Scientist: The target is a nucleotidyltransferase domain-containing protein from an unclassified Cryobacterium: MNARQELNRRVAAFADSSAPEGVTVALYGSVARGDSTKTSDVDLLVVFPDEVALDDRDEFVTGLRDNVQLWTGNDAQIYDLTESSLTRQKEDGDPIVDSWASEGIVVFGNSTLGMRKAP

The starting nanobody, numbered sequentially along its chain, is: QVQLQESGGGSVQAGGSLRLSCVASGSISSIILMDWYRQAPGKQRELVAGITSKGSIFYGDFVKGRFTISRDNAKNTVYLQMDSLKPEDTAVYYCAALTVLPGGRAVQYWGHGTQVTVSS

Colleague: Every structure here is computed rather than measured, as is each verdict on whether binding rises, falls or holds.

Scientist: Tell me whether L to I at position 33 in CDR1, with Q to E at 108 in CDR3, leaves the nanobody binding better or worse.

Colleague: Better, by prediction, so this mutant becomes the reference. L33 rests only on target A13, whereas I33 also reaches R9 and R10. At 108, a hydrogen bond to target R10 becomes a salt bridge. Either gain could outweigh the hydrogen bonds lost at binder Y37 and T52.

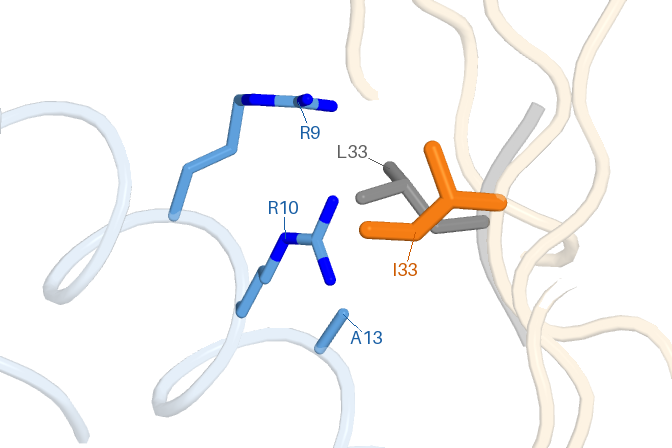
L to I at 33 beside target R9, R10 and A13, with the old side chain gray, the new one orange and target residues blue. These views use one predicted model apiece and draw its polar contacts as dashes; the text follows the consensus of the predictions, so the two can differ.

Scientist: Predict the consequence of G to E at 104 and E to S at 108, both in CDR3.

Colleague: Probably much weaker engagement. In the reference, the G104 backbone hydrogen-bonds to target N67 and E108 pairs with R10. The mutant has no reliable modelled placement. Serine cannot keep the salt bridge, and glutamate may suit 104 poorly, but the effects can't be separated.

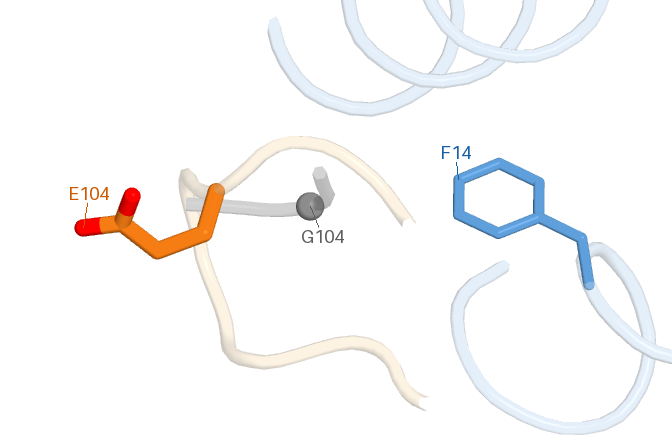
G to E at 104, overlaid on the reference pose, near target F14.

Scientist: Would I to D at 33, with F to W at 58 in CDR2, hurt how it sticks?

Colleague: Yes, it's predicted to hurt badly, leaving no trustworthy bound arrangement. Aspartate might seem a match for target R9 and R10, but I33 offers nonpolar contact with them and A13, which a short charged group would replace poorly. Tryptophan may also be too bulky where F58 meets R9.

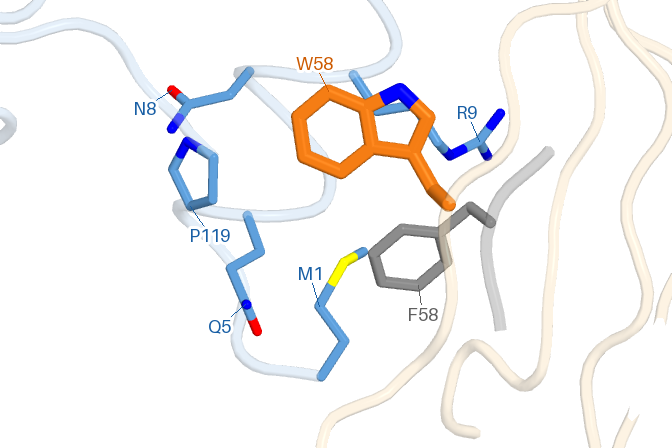
F to W at 58, with target M1, Q5, N8, R9 and P119.

Scientist: Is binding better or worse with G to E at 104 and A to P at 106?

Colleague: Far worse in the prediction, with no dependable docking. Both original residues hydrogen-bond to target N67 through their backbones, and A106 also nestles against N67 and W71. Proline lacks a backbone NH and stiffens the loop, which could disrupt that fit, though the glutamate may be responsible.

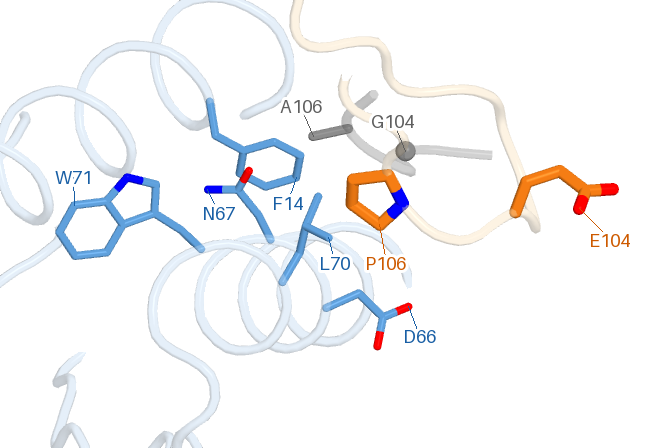
A to P at 106 and G to E at 104, with target F14, D66, N67, L70 and W71.

Scientist: What follows from T to S at 52 and F to M at 58, both in CDR2?

Colleague: Probably no change in engagement, and the reference stays. T52 only grazes target A13, so serine has little to lose. Flexible, nonpolar M58 keeps the contact with R9 and adds M1, while smaller gains and losses occur nearby. An aromatic ring seems dispensable here.

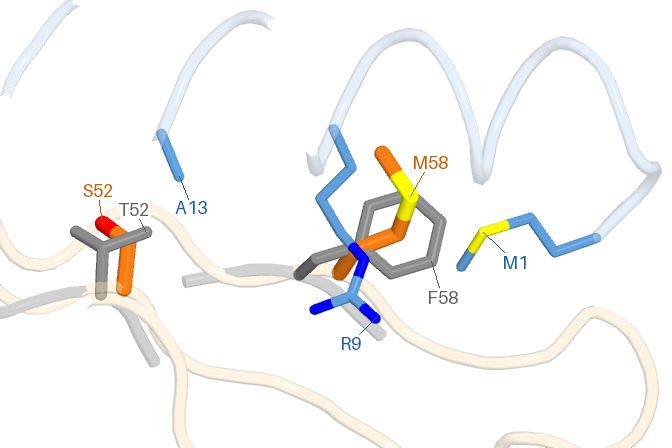
F to M at 58 and T to S at 52, with target M1, R9 and A13.

Scientist: Would F to Y at 58 and G to P at 104 hurt?

Colleague: Yes, they're predicted to hurt. Y58 still meets target R9 and adds M1, but P104 has no lasting contact. The backbone hydrogen bonds from 104 and 106 to target N67 both vanish, and one appears from binder L101. That suggests proline rearranges the loop unfavorably.

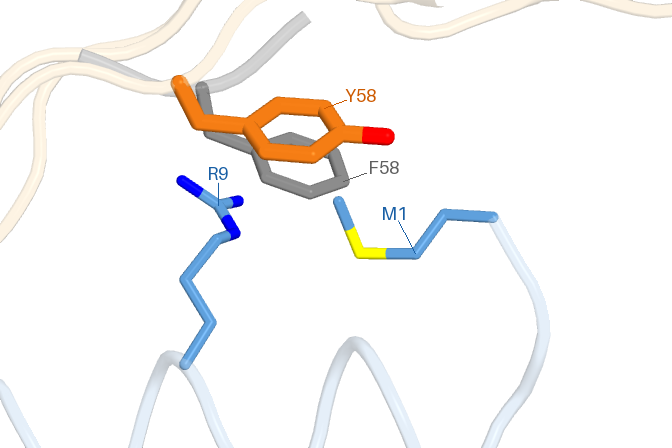
F to Y at 58, with target M1 and R9.

Scientist: Tell me how I to M at 32 in CDR1, with G to T at 104, compares with the reference.

Colleague: Predicted binding is far worse. M32 keeps the contacts with target A13 and F14 and adds S17. T104, however, loses the backbone hydrogen bond and only brushes N67, and binder A106 no longer lies against that residue. Branching close to the backbone may distort the loop.

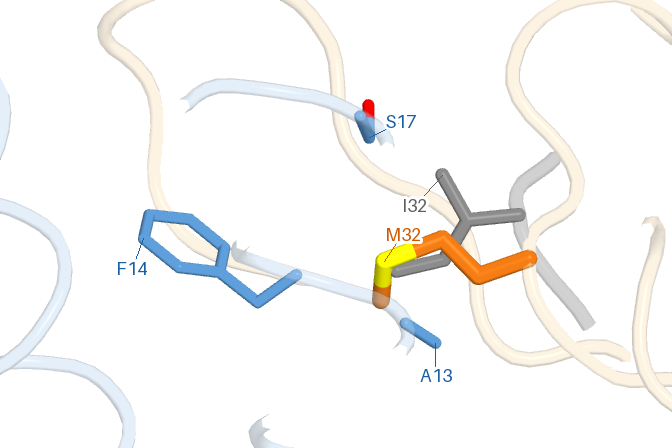
I to M at 32, with target A13, F14 and S17.

Scientist: Predict the consequence of I to L at 33 and G to R at 104.

Colleague: Probably much weaker engagement. R104 keeps the backbone bond to target N67 and gains a salt bridge with E59, while L33 gives up R9 and R10, retaining only A13. The contacts don't fully explain so large a drop, but a new salt bridge clearly guarantees nothing.

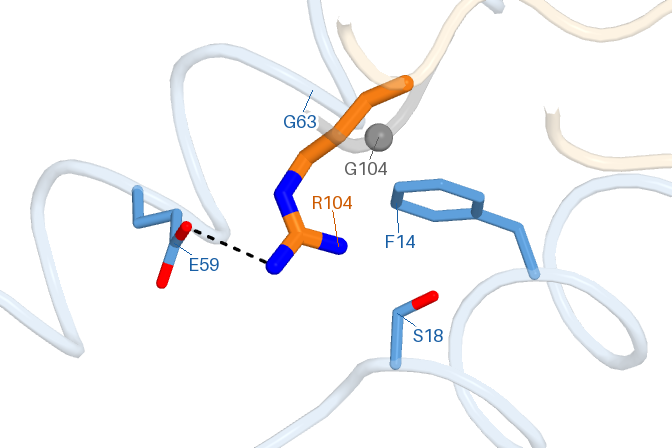
G to R at 104, with target F14, S18, E59 and G63.

Scientist: Would T to E at 52 and K to S at 54 hurt?

Colleague: No, they should help, according to the prediction, and both enter the reference. E52 settles against target A13, which threonine only skims. In CDR2 alongside it, S54 surrenders the lysine's salt bridge and hydrogen bond with target D16. Removing positive charge might suit a surface carrying R9 and R10, but the contacts alone don't explain the gain.

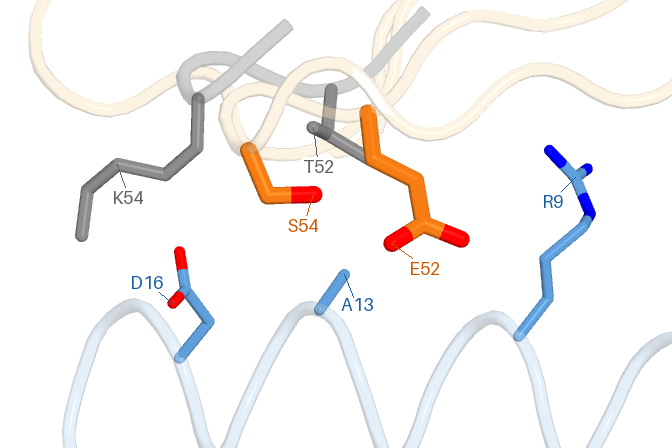
K to S at 54 and T to E at 52, with target R9, A13 and D16.

Scientist: Better or worse with I to T at 32 and G to Y at 50 in CDR2?

Colleague: Far worse, as modelled, with no convincing complex. I32 covers target A13 and F14, a nonpolar patch less suited to smaller, polar threonine. G50 sits just within reach of target R9, where a tyrosine ring may not fit.

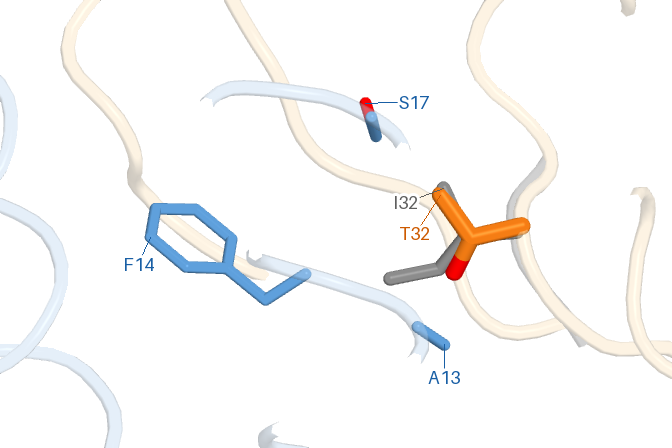
I to T at 32, overlaid on the reference pose, with target A13, F14 and S17.

Scientist: What do you expect from V to L at 100 and R to K at 105, both in CDR3?

Colleague: Probably weaker engagement. L100 touches target F14 as valine does, and K105 stays as marginal to N67 as arginine. But binder I32 loses its contact with F14, so the longer leucine may be crowding a neighbor off their shared patch.

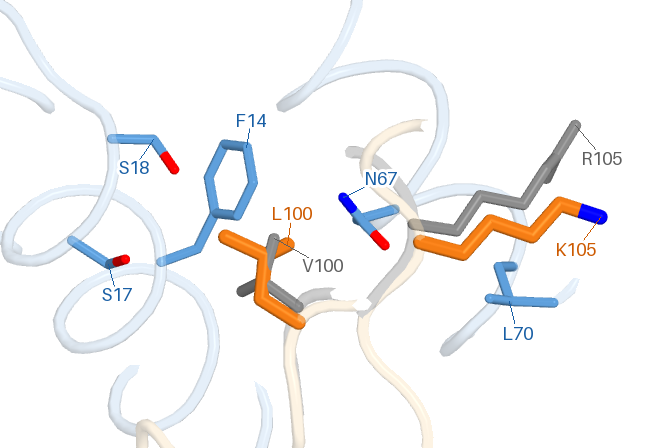
V to L at 100 and R to K at 105, with target F14, S17, S18, N67 and L70.

Scientist: Would L to G at 101 and G to L at 104 hurt how it sticks?

Colleague: No, they're predicted to help, and this becomes the reference. L104 preserves the backbone bond to target N67 and lays its side chain against F14, S18 and E59, filling space that glycine leaves open. Position 101 has no steady contact either way, though glycine there may let CDR3 adjust.

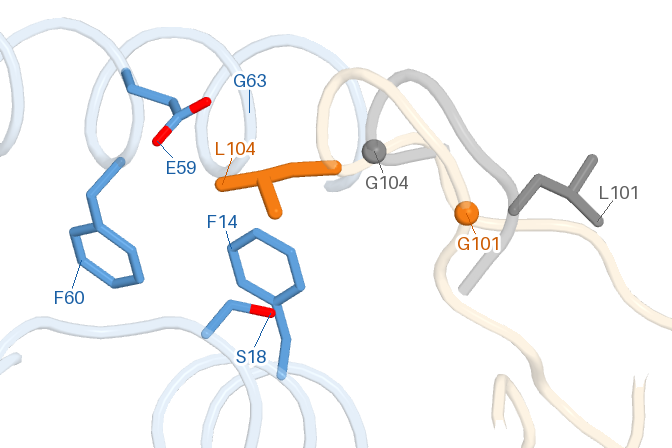
G to L at 104 and L to G at 101, with target F14, S18, E59, F60 and G63.

Scientist: Tell me whether S to A at 54 and L to Q at 104 leave binding better or worse.

Colleague: Worse, by prediction. Position 54 remains on the fringe of target D16, and Q104 touches the same residues as leucine, backbone bond included. The contacts show no clear cause, but a polar amide probably suits the surface beside target F14 less well.

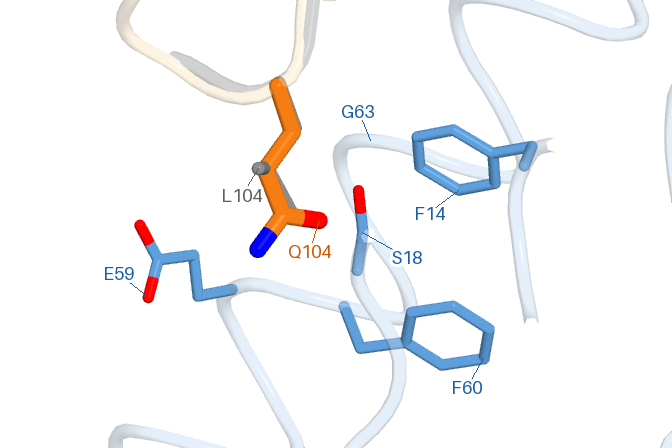
L to Q at 104, with target F14, S18, E59, F60 and G63.

Scientist: Predict the consequence of I to L at 33 and D to I at 35, both in CDR1.

Colleague: Probably much weaker engagement, with no credible placement. D35 lies near the like-charged target E6, but it also forms a salt bridge with R9, which isoleucine cannot. I33 leans on R9 too, so both changes may loosen the hold on that arginine.

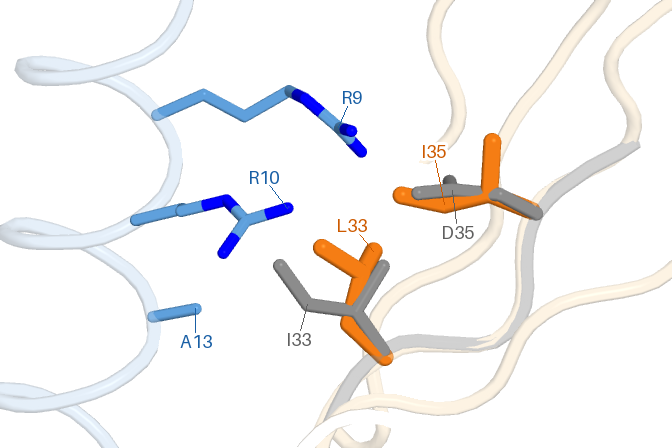
I to L at 33 and D to I at 35, overlaid on the reference pose, with target R9, R10 and A13.

Scientist: Would F to Y at 58 and L to V at 104 hurt?

Colleague: Yes, the predicted harm is large, and the binding mode becomes uncertain. F58 rests on target M1 and R9, contacts tyrosine makes in an earlier mutant. That casts suspicion on valine, which branches early like threonine and may fall short of leucine's reach to target F14, S18 and E59.

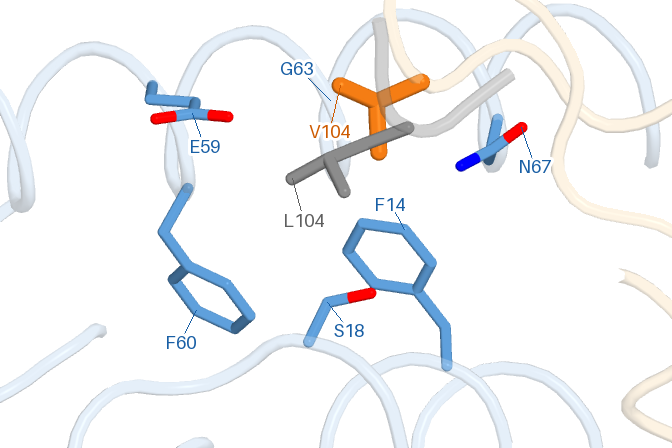
L to V at 104, with target F14, S18, E59, F60, G63 and N67.

Scientist: How does binding compare with I to Y at 32 and L to Y at 104?

Colleague: It's predicted to be far worse, and no bound position can be trusted. I32 and L104 both touch target F14. Large, rigid rings may overfill the space around it, though either change could be enough.

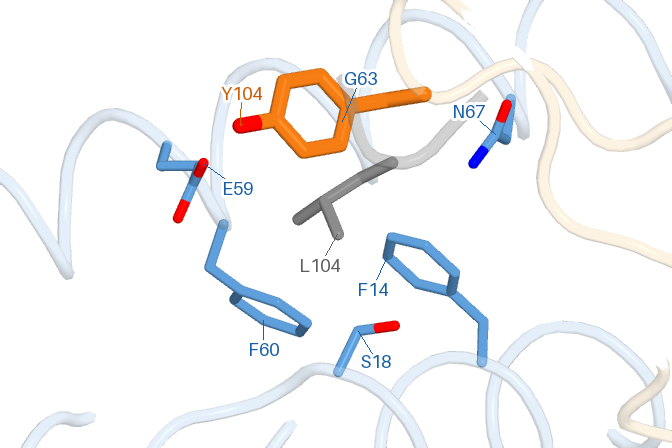
L to Y at 104, overlaid on the reference pose, with target F14, S18, E59, F60, G63 and N67.

Scientist: What follows from I to F at 32 and D to Y at 35?

Colleague: Probably much weaker engagement. F32 adds target S17 and W71 to A13 and F14, but Y35 loses the R9 salt bridge and hardly reaches R10. Binder I33 also leaves R9, and V100 leaves F14. The ring's extra reach apparently cannot repay those losses and may cause some.

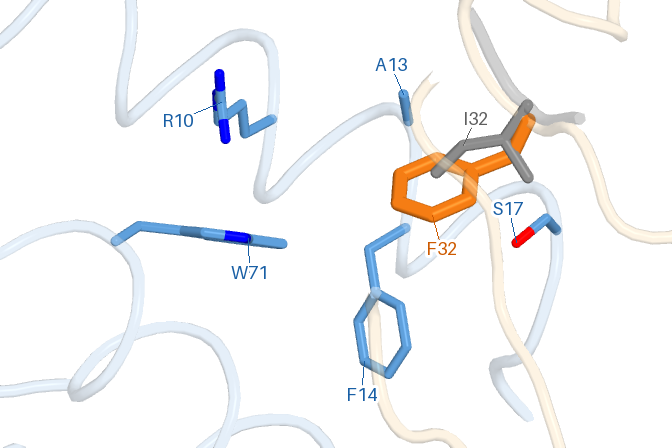
I to F at 32, with target R10, A13, F14, S17 and W71.

Scientist: Would I to L at 33 and E to Y at 108 hurt?

Colleague: Yes, they're predicted to hurt. L33 keeps target A13 but trades R9 for R10. Y108 lies against R10 and hydrogen-bonds to it, without the glutamate's charge pairing. New hydrogen bonds from binder Y37 to target E6 and from A106 to W71 seem not to compensate.

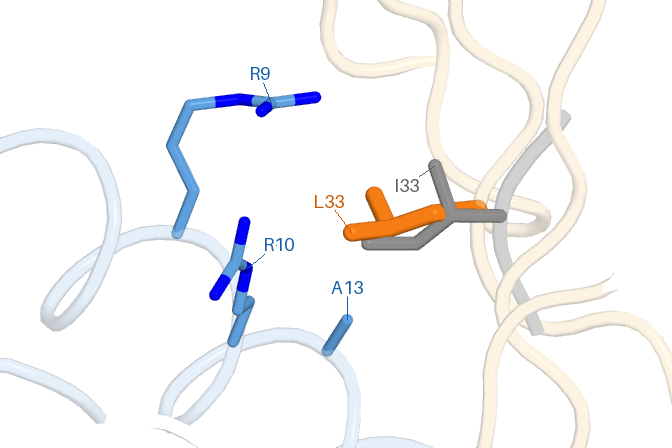
I to L at 33, with target R9, R10 and A13.

Scientist: Which design comes out best overall?

Colleague: The one carrying I33, E52, S54, G101, L104 and E108. It is predicted to bind far better than the start, with a confidently modelled interface: QVQLQESGGGSVQAGGSLRLSCVASGSISSIIIMDWYRQAPGKQRELVAGIESSGSIFYGDFVKGRFTISRDNAKNTVYLQMDSLKPEDTAVYYCAALTVGPGLRAVEYWGHGTQVTVSS

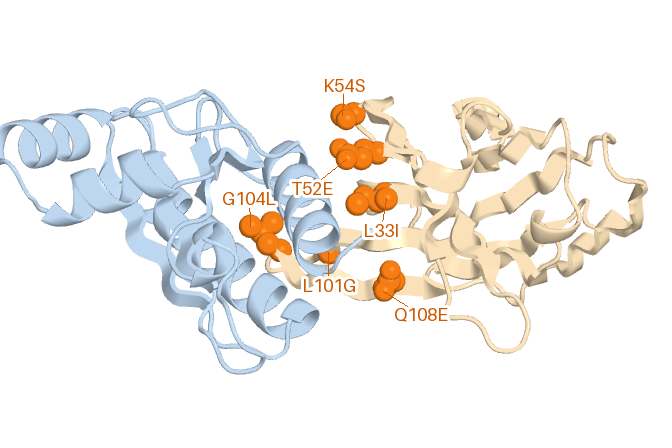
The whole final complex, target pale blue and binder pale orange, with side chains that differ from the start as orange spheres.

Scientist: So what does this target want from a binder?

Colleague: Changes come in pairs, so individual preferences are inferences. On this mostly helical site, the predictions favor acidic partners for the target's arginines: binder D35 for R9 and E108 for R10. They favor moderately sized nonpolar side chains around target A13 and F14, namely I32, I33, V100 and L104, with the backbones of L104 and A106 bonding to target N67. E52 with S54 is favored too, and position 58 seems to accept phenylalanine or methionine against target M1 and R9.

They argue against giving up either arginine salt bridge, crowding target F14 with aromatic rings, swapping I33 for leucine, or putting proline at 104 or 106. At 104, charged, polar and early-branching side chains all appear in mutants with weaker predicted binding.